# Editing a nanobody against an ACB domain-containing protein

The target is an ACB domain-containing protein from sordariomyceta.

Target sequence: MTAFEDAVKDSKKLTSKPSNDDLLELYGLYKVATGEDISKAENPGTFDLKGKAKKRAWQKIVDEGISQEQAQERYVKLVEEMKTKYGYDADKVPEAVGSS

Starting nanobody, numbered sequentially: QVQLQESGGGLVQAGGSLRLSCAASGSDFSSAIMGWYRQAPGKQRELLASIYSEGFAEYADSVKDRFTISRDNAKNTVYLQINSLKPEDTAVYYCNSSWFTYSFDLETYWGQGTQVTVSS

Structure prediction before any mutation:
């Protein structure tokens, strides 16, 4: 299992609620790290705040011009920082499925 | 729990302006995505503006030239300046605060709303 795959699992086991800023950055990094093509993503609807925020976060990472491998490395680093910042419990059962 | 209270509504003549306020309590406001919506009788609730923690704002096309959203994190308050009001702007105006979960869904908390009535 790669460090990136481990970090994806770990990110769901934080013990306090992360900020929107950290979660959105993590989301944007995930989309680039998995090789998704933003030009093929559907545009969010007029009233879809969730979709708008997520696509904006993804576009910000795309605009940095980093490779898929660089995004994976940054994802791992951000999760390690979030474990310290928000707390981490390896035995936590995530509340919901939805990592992708 | 998050509690939101809107204020600043009322009766105003067409062409007038109002400044709506939304005061938040019960949790850290600075990370929330804040939004303003309105709902006229018989219509769906409409997203007018949203503002991110760092101050980036987005607007519905129908209002982007007349409405301005802003936030004051020190006061836990978000504002909507509504200018050049028209009778069709008559509605209940709601603020909300939105928080992502670790699964990237939104949890959203709503205020009770403030009535804006625009007369000709």
């Amino acid at each position: 299992m790669t460090a990136f795959e481990d970090a994806v699992k770990d990110s769901k086991k934080l013990t306090s609620k992360p900020s929107n800023d950290d979660l959105l950055e993590l989301y944007g990094l995930y989309k680039v790290a998995t090789g998704e093509d933003i030009s093929k993503a559907e545009n969010p609807g007029t009233f879809d705040l969730k979709g708008k925020a997520k696509k904006r976060a993804w576009q910000k990472i795309v605009d940095e011009g980093i490779s898929q491998e660089q995004a994976q490395e940054r994802y791992v680093k951000l999760v390690e920082e979030m474990k310290t910042k928000y707390g981490y419990d390896a035995d936590k059962v995530p509340e919901a499925v939805g990592s992708s | 729990q998050v509690q939101l209270q809107e204020s600043g509504g009322g009766l105003v003549q067409a062409g007038g302006s109002l400044r709506l306020s939304c005061a938040a309590s019960g949790s850290d406001f600075s990370s929330a995505i804040m939004g303003w919506y309105r709902q006229a009788p018989g219509k769906q609730r409409e997203l007018l503006a949203s503002i991110y923690s760092e101050g980036f704002a987005e607007y519905a096309d129908s209002v982007k030239d007349r409405f301005t959203i802003s936030r004051d994190n020190a006061k836990n308050t978000v504002y909507l300046q509504i200018n050049s009001l028209k009778p069709e702007d008559t509605a209940v105006y709601y603020c909300n605060s939105s928080w992502f979960t670790y699964s990237f869904d939104l949890e959203t908390y709503w205020g009770q709303g403030t009535q804006v009535t625009v007369s000709s």

All structures and effects here were computed, with interface scores standing in for experiments.

## Trial 1: Y102R, F104M

We began in CDR3, where Tyr102 rested against the target's Glu95, and Phe104 against Leu23 and Tyr27, with a backbone hydrogen bond to Lys54. The pair of edits was superior by the score and became the baseline. Arg102 hydrogen-bonded to the target's Ser11 and lay along Glu95 and Val97, while Met104 packed against Leu23, Leu24, Tyr27 and Lys54. Arginine's reach or methionine's flexibility may have helped.

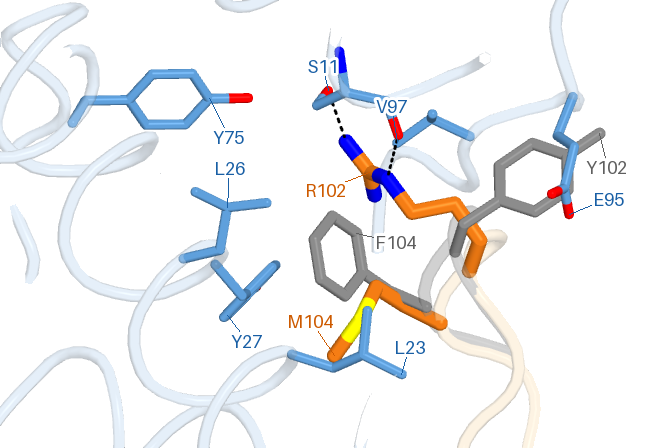
Y102R and F104M near the target's Ser11, Leu23, Tyr27 and Glu95, with old side chains gray, new ones orange and target residues blue. Throughout, dashed lines are the polar contacts of just the one model drawn; the text follows the consensus of the predictions, so the two can differ.

## Trial 2: I33E

Ile33, in CDR1, leaned on the target's Leu49. With glutamate there, the design was far inferior, and no reliable binding pose emerged. Putting a charge against leucine probably cost water contacts and returned nothing.

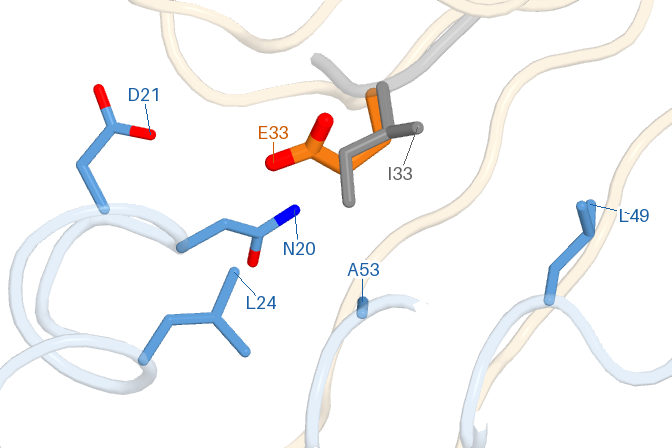
I33E near the target's Leu24 and Leu49.

## Trial 3: E58D

In CDR2, Glu58 only grazed the target's Lys52 and Arg56. Aspartate proved superior by the score and joined the baseline. It formed a salt bridge with Lys52, presumably because the shorter side chain placed the same charge better.

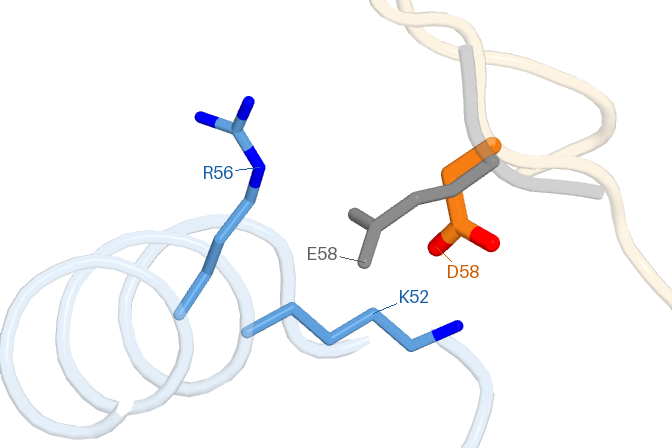
E58D with the target's Lys52 and Arg56.

## Trial 4: E54D

Nearby, Glu54 made a salt bridge with the target's Arg56 but sat close to the like-charged Asp21. Shortening it left the score about level, so the baseline stayed. Asp54 kept the bridge and avoided Asp21, suggesting that the repulsion had cost little.

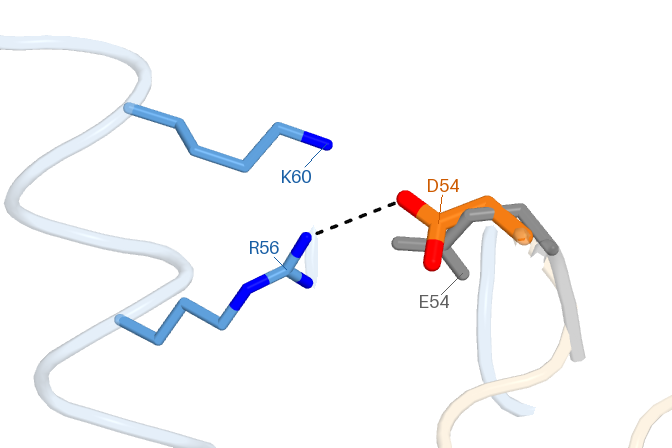
E54D with the target's Arg56 and Lys60.

## Trial 5: D105E

What about lengthening an acid? Asp105, in CDR3, paired with the target's Lys50. Glutamate scored much the same and was not kept. The salt bridge survived, so this flexible lysine apparently accommodated either length.

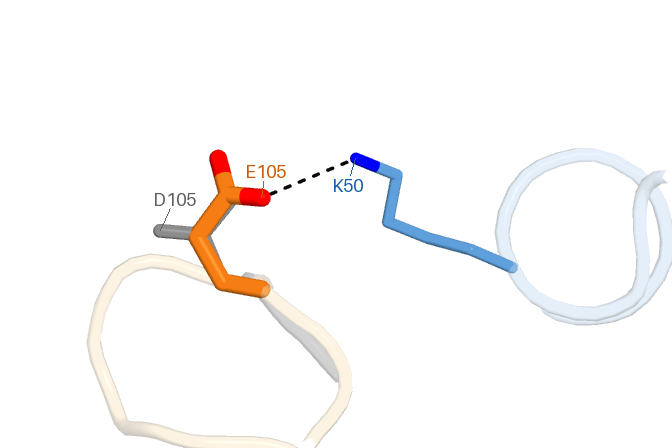
D105E with the target's Lys50.

## Trial 6: Y52F, F56M, L106K

In CDR2, Tyr52 lay against the target's Ala53 and Arg56, and Phe56 against Arg56. Leu106, in CDR3, covered the target's Leu49 and Lys50. The variant was markedly inferior by the score and had no dependable pose. Lysine beside Lys50 is one suspect, but losing a hydroxyl or an aromatic ring could also have mattered.

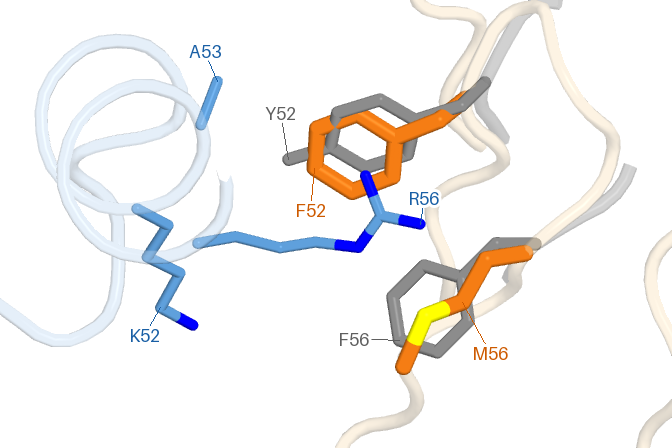
Y52F and F56M near the target's Lys52, Ala53 and Arg56.

## Trial 7: S103W, M104D

Ser103 brushed the target's Ala96 to Gly98 loop, while Met104 nestled among Leu23, Leu24, Tyr27 and Lys54. Together, the edits were far inferior, leaving the pose uncertain. Aspartate probably suited that largely nonpolar patch poorly, and tryptophan may have crowded the loop.

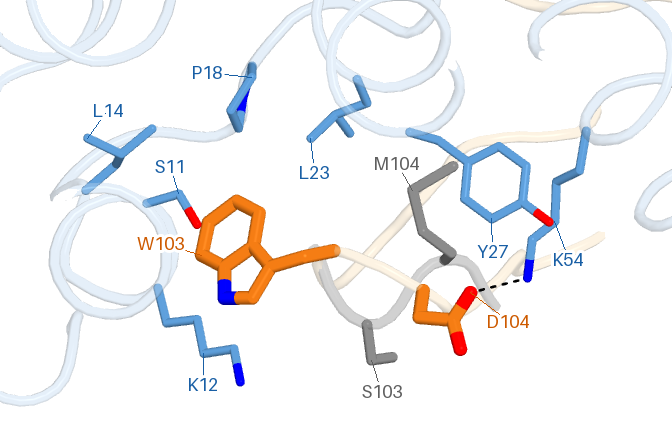
S103W and M104D near the target's Leu23, Tyr27 and Lys54.

## Trial 8: A32L, D58E, W99D

Ala32 in CDR1 skimmed the target's Asn20, Trp99 in CDR3 skimmed Lys17 and Asn20, and Asp58 paired with Lys52. By the score, this combination was greatly inferior. Leu32 added no real contact, and Glu58 gave up the salt bridge. Asp99 paired with the target's Lys17, which also gained a hydrogen bond from the binder's Phe100 backbone but lost its partner Glu107. Arg102 stopped packing against the target's Ser11. The new acid may simply have displaced an existing one.

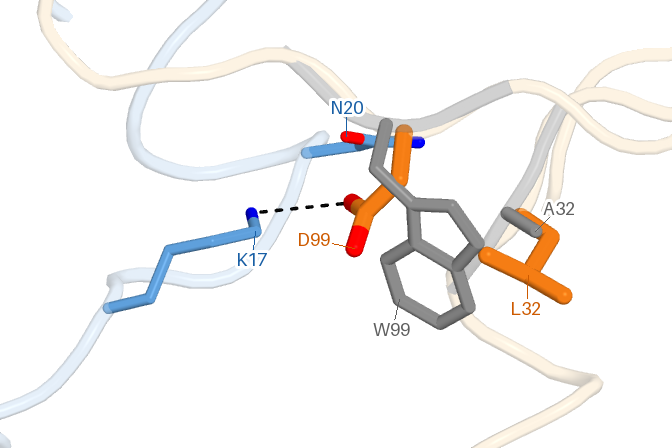
W99D and A32L with the target's Lys17 and Asn20.

## Trial 9: E54D, S98G, W99Y

Glu54 paired with the target's Arg56, the backbone of Ser98 hydrogen-bonded to Asn20, and Trp99 lightly touched Lys17 and Asn20. The result was roughly a tie, and the baseline stood. Asp54 bridged both Arg56 and the target's Lys60, without evident benefit. Tyr99 remained peripheral, and Gly98 kept the hydrogen bond, which needs no side chain.

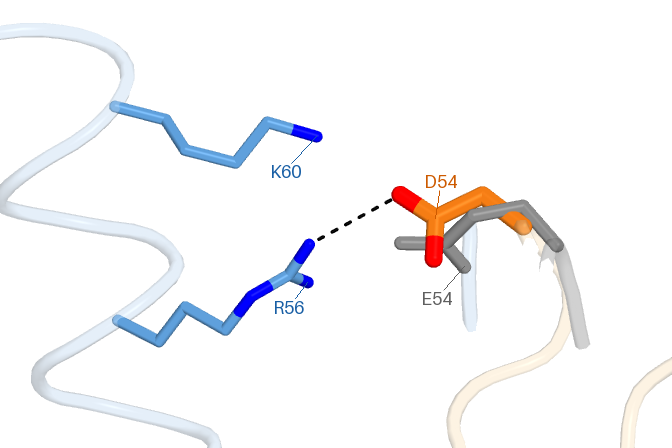
E54D with the target's Arg56 and Lys60.

## Trial 10: S103G, D105E

Back in CDR3, Ser103 sat at the edge of the target's Ala96 to Gly98 loop, and Asp105 paired with Lys50. The score hardly moved, and neither edit was retained. Both contacts persisted, suggesting that serine's hydroxyl was dispensable.

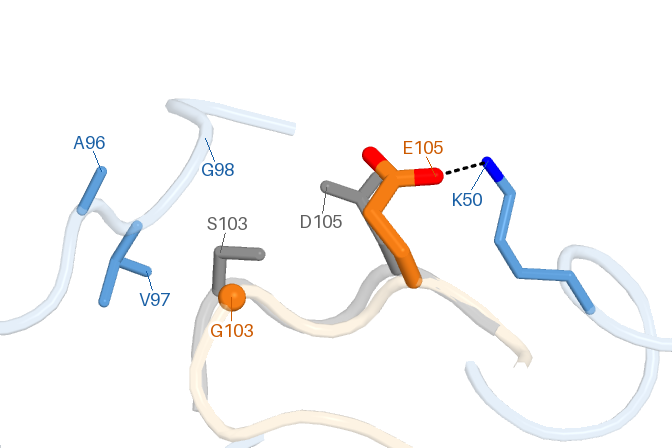
S103G and D105E with the target's Lys50, Ala96, Val97 and Gly98.

## Trial 11: S31R, I33P, Y52W

The backbone of Ser31, in CDR1, hydrogen-bonded to the target's Asn20. Ile33 met Leu49, and Tyr52 met Ala53 and Arg56. These edits gave a far inferior design that could not be placed with confidence. Proline may have distorted CDR1, or the larger side chains may not have fitted.

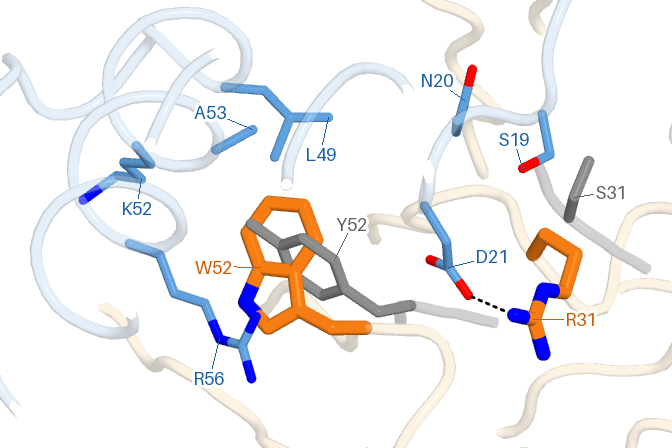
Y52W and S31R near the target's Asn20, Ala53 and Arg56.

## Trial 12: F56D, T101M, S103L

Phe56 lay against the target's Arg56, while in CDR3 Thr101 grazed Leu23 and Ser103 grazed Ala96 to Gly98. The score rated the variant far inferior, and its pose was unreliable. An acid beside arginine sounds attractive, but it sacrificed the ring's broad surface. Added bulk in CDR3 could equally have been responsible.

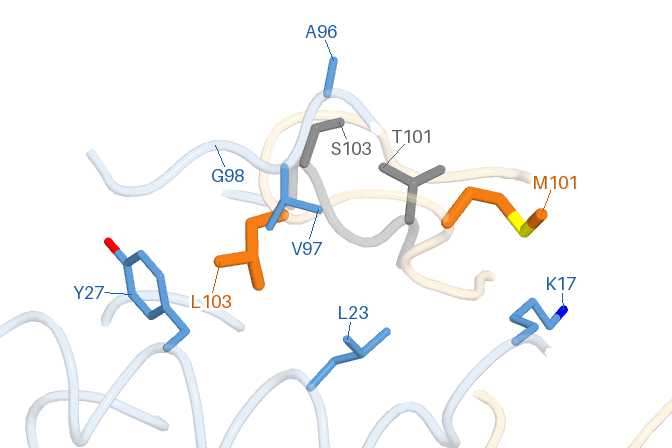
S103L and T101M near the target's Leu23, Ala96, Val97 and Gly98.

## Trial 13: E54D, W99F, T108Q

Glu54 paired with the target's Arg56 near Asp21, Trp99 skimmed Lys17 and Asn20, and Thr108 in CDR3 had no consistent contact. This set was superior by the score, and all three edits entered the baseline. Asp54 kept its bridge clear of Asp21, Phe99 stayed peripheral, and Gln108 just reached the target's Leu49. E54D alone had been neutral, so the other edits or the combination presumably mattered, though the contacts do not show how.

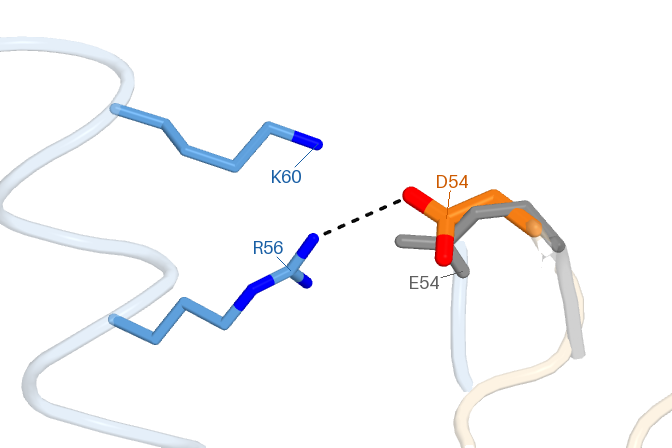
E54D with the target's Arg56 and Lys60.

## Trial 14: N96D, F100L, D105G

In CDR3, Phe100 sat among the target's Leu23, Leu24, Lys50, Ala53 and Lys54, its backbone bonded to Asn20. Asn96 grazed Leu49, and Asp105 paired with Lys50. The outcome was sharply inferior by the score. Leu100 kept the hydrogen bond but packed against only Asn20 and Leu24, Asp96 lost steady contact, and Gly105 made no salt bridge. The binder's Met104 and Leu106 also lost packing, suggesting that the whole loop had loosened.

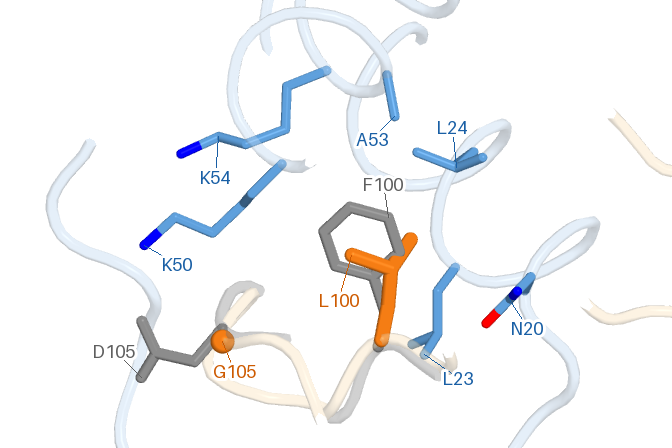
F100L and D105G with the target's Leu23, Leu24 and Lys50.

## Trial 15: F100G, R102K, M104R

Phe100 and Met104 shared the patch around the target's Leu23 and Leu24, while Arg102 hydrogen-bonded to Ser11 and Tyr75. Replacing them was far inferior, and no trustworthy pose remained. Removing the ring and bringing a positive charge near the target's Lys54 probably undermined that patch, although lysine at 102 may have contributed.

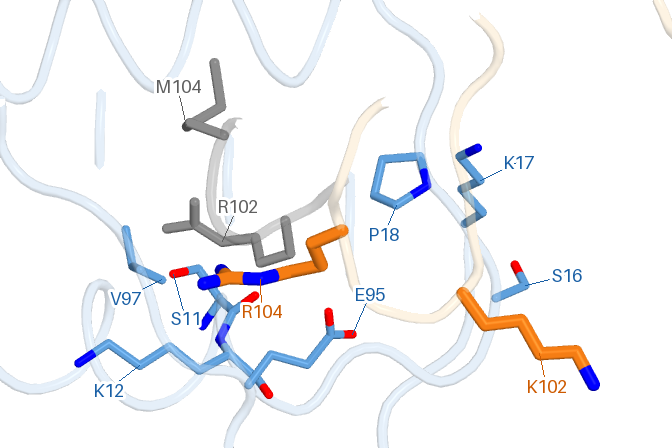
M104R and R102K, overlaid on the baseline's pose, near the target's Ser11, Lys17 and Glu95.

## Trial 16: F100W

Here only Phe100 changed, in its pocket between the target's Leu23, Leu24, Lys50, Ala53 and Lys54. Tryptophan was far inferior by the score. Yet it retained those contacts, packed against Asn20 and added a backbone hydrogen bond to Lys17. The binder's Met104 traded packing on Lys54 for a backbone hydrogen bond. These contacts do not explain the drop, though the larger ring may have strained the fit.

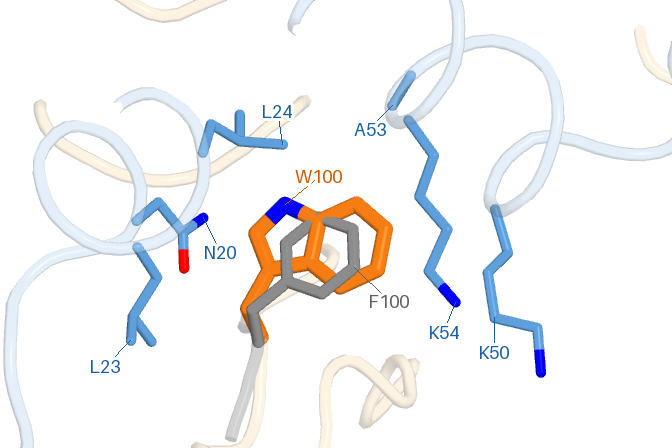
F100W among the target's Asn20, Leu23, Leu24, Lys50, Ala53 and Lys54.

## Trial 17: D54S, F99S, R102E

Asp54 paired with the target's Arg56, Phe99 brushed Lys17 and Asn20, and Arg102 engaged Ser11, Tyr75, Glu95 and Val97. The variant came out inferior by the score. Ser54 lost the salt bridge, Ser99 stayed peripheral, and Glu102 rested on the target's Pro18 instead, perhaps repelled by Glu95. Elsewhere, the binder's Asp58, Phe100 and Ser103 lost their respective contacts with Lys52, Leu23 and Gly98.

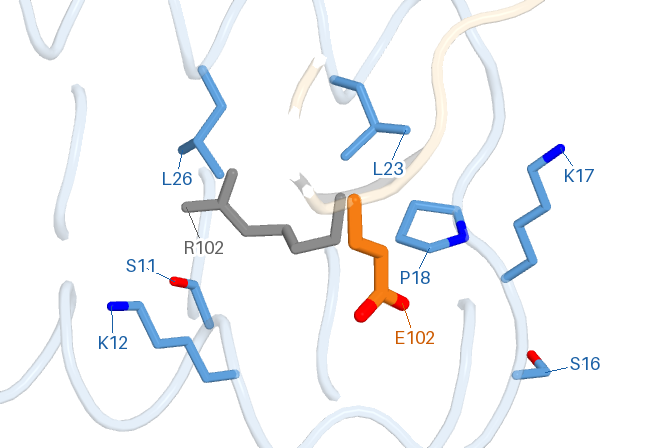
R102E near the target's Ser11, Lys17 and Pro18.

## What the target wants

The best design came from trial 13 and carried E54D, E58D, W99F, Y102R, F104M and T108Q. It was far superior to the start by the score, with a confidently predicted interface.

Final sequence: QVQLQESGGGLVQAGGSLRLSCAASGSDFSSAIMGWYRQAPGKQRELLASIYSDGFADYADSVKDRFTISRDNAKNTVYLQINSLKPEDTAVYYCNSSFFTRSMDLEQYWGQGTQVTVSS

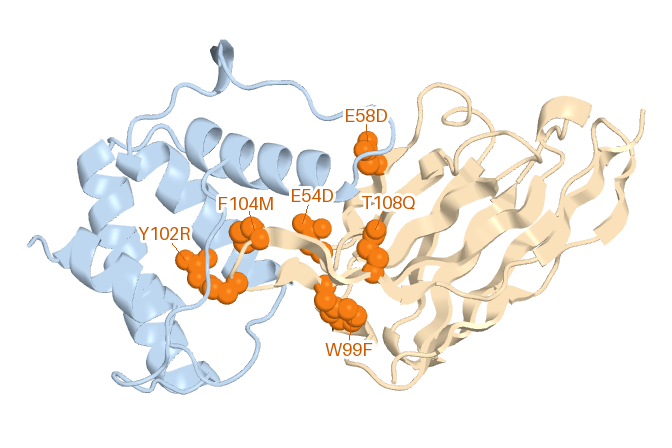
The final complex, with the target pale blue, the binder pale orange and the changed side chains as orange spheres.

The predictions favored a nonpolar core, with Phe100 and Met104 over the target's Leu23 and Leu24, and Ile33 and Leu106 against Leu49. The binder's Tyr52 and Phe56 supplied aromatic surface at the target's Arg56, and framework residues 44, 46 and 47 met the target's Phe47.

Around that core, they favored acids facing the target's basic residues: aspartate at 58 for Lys52, either acid at 54 for Arg56 and at 105 for Lys50, and Glu107 for Lys17. At 102 they favored arginine, reaching the target's Ser11 and Tyr75.

The designs that fared best kept 103 small and 99 aromatic, though those positions only changed alongside others. The clearest things to avoid were glutamate at 33 and tryptophan at 100, with combined edits also warning against charge at 104 or 106 and a smaller side chain at 100.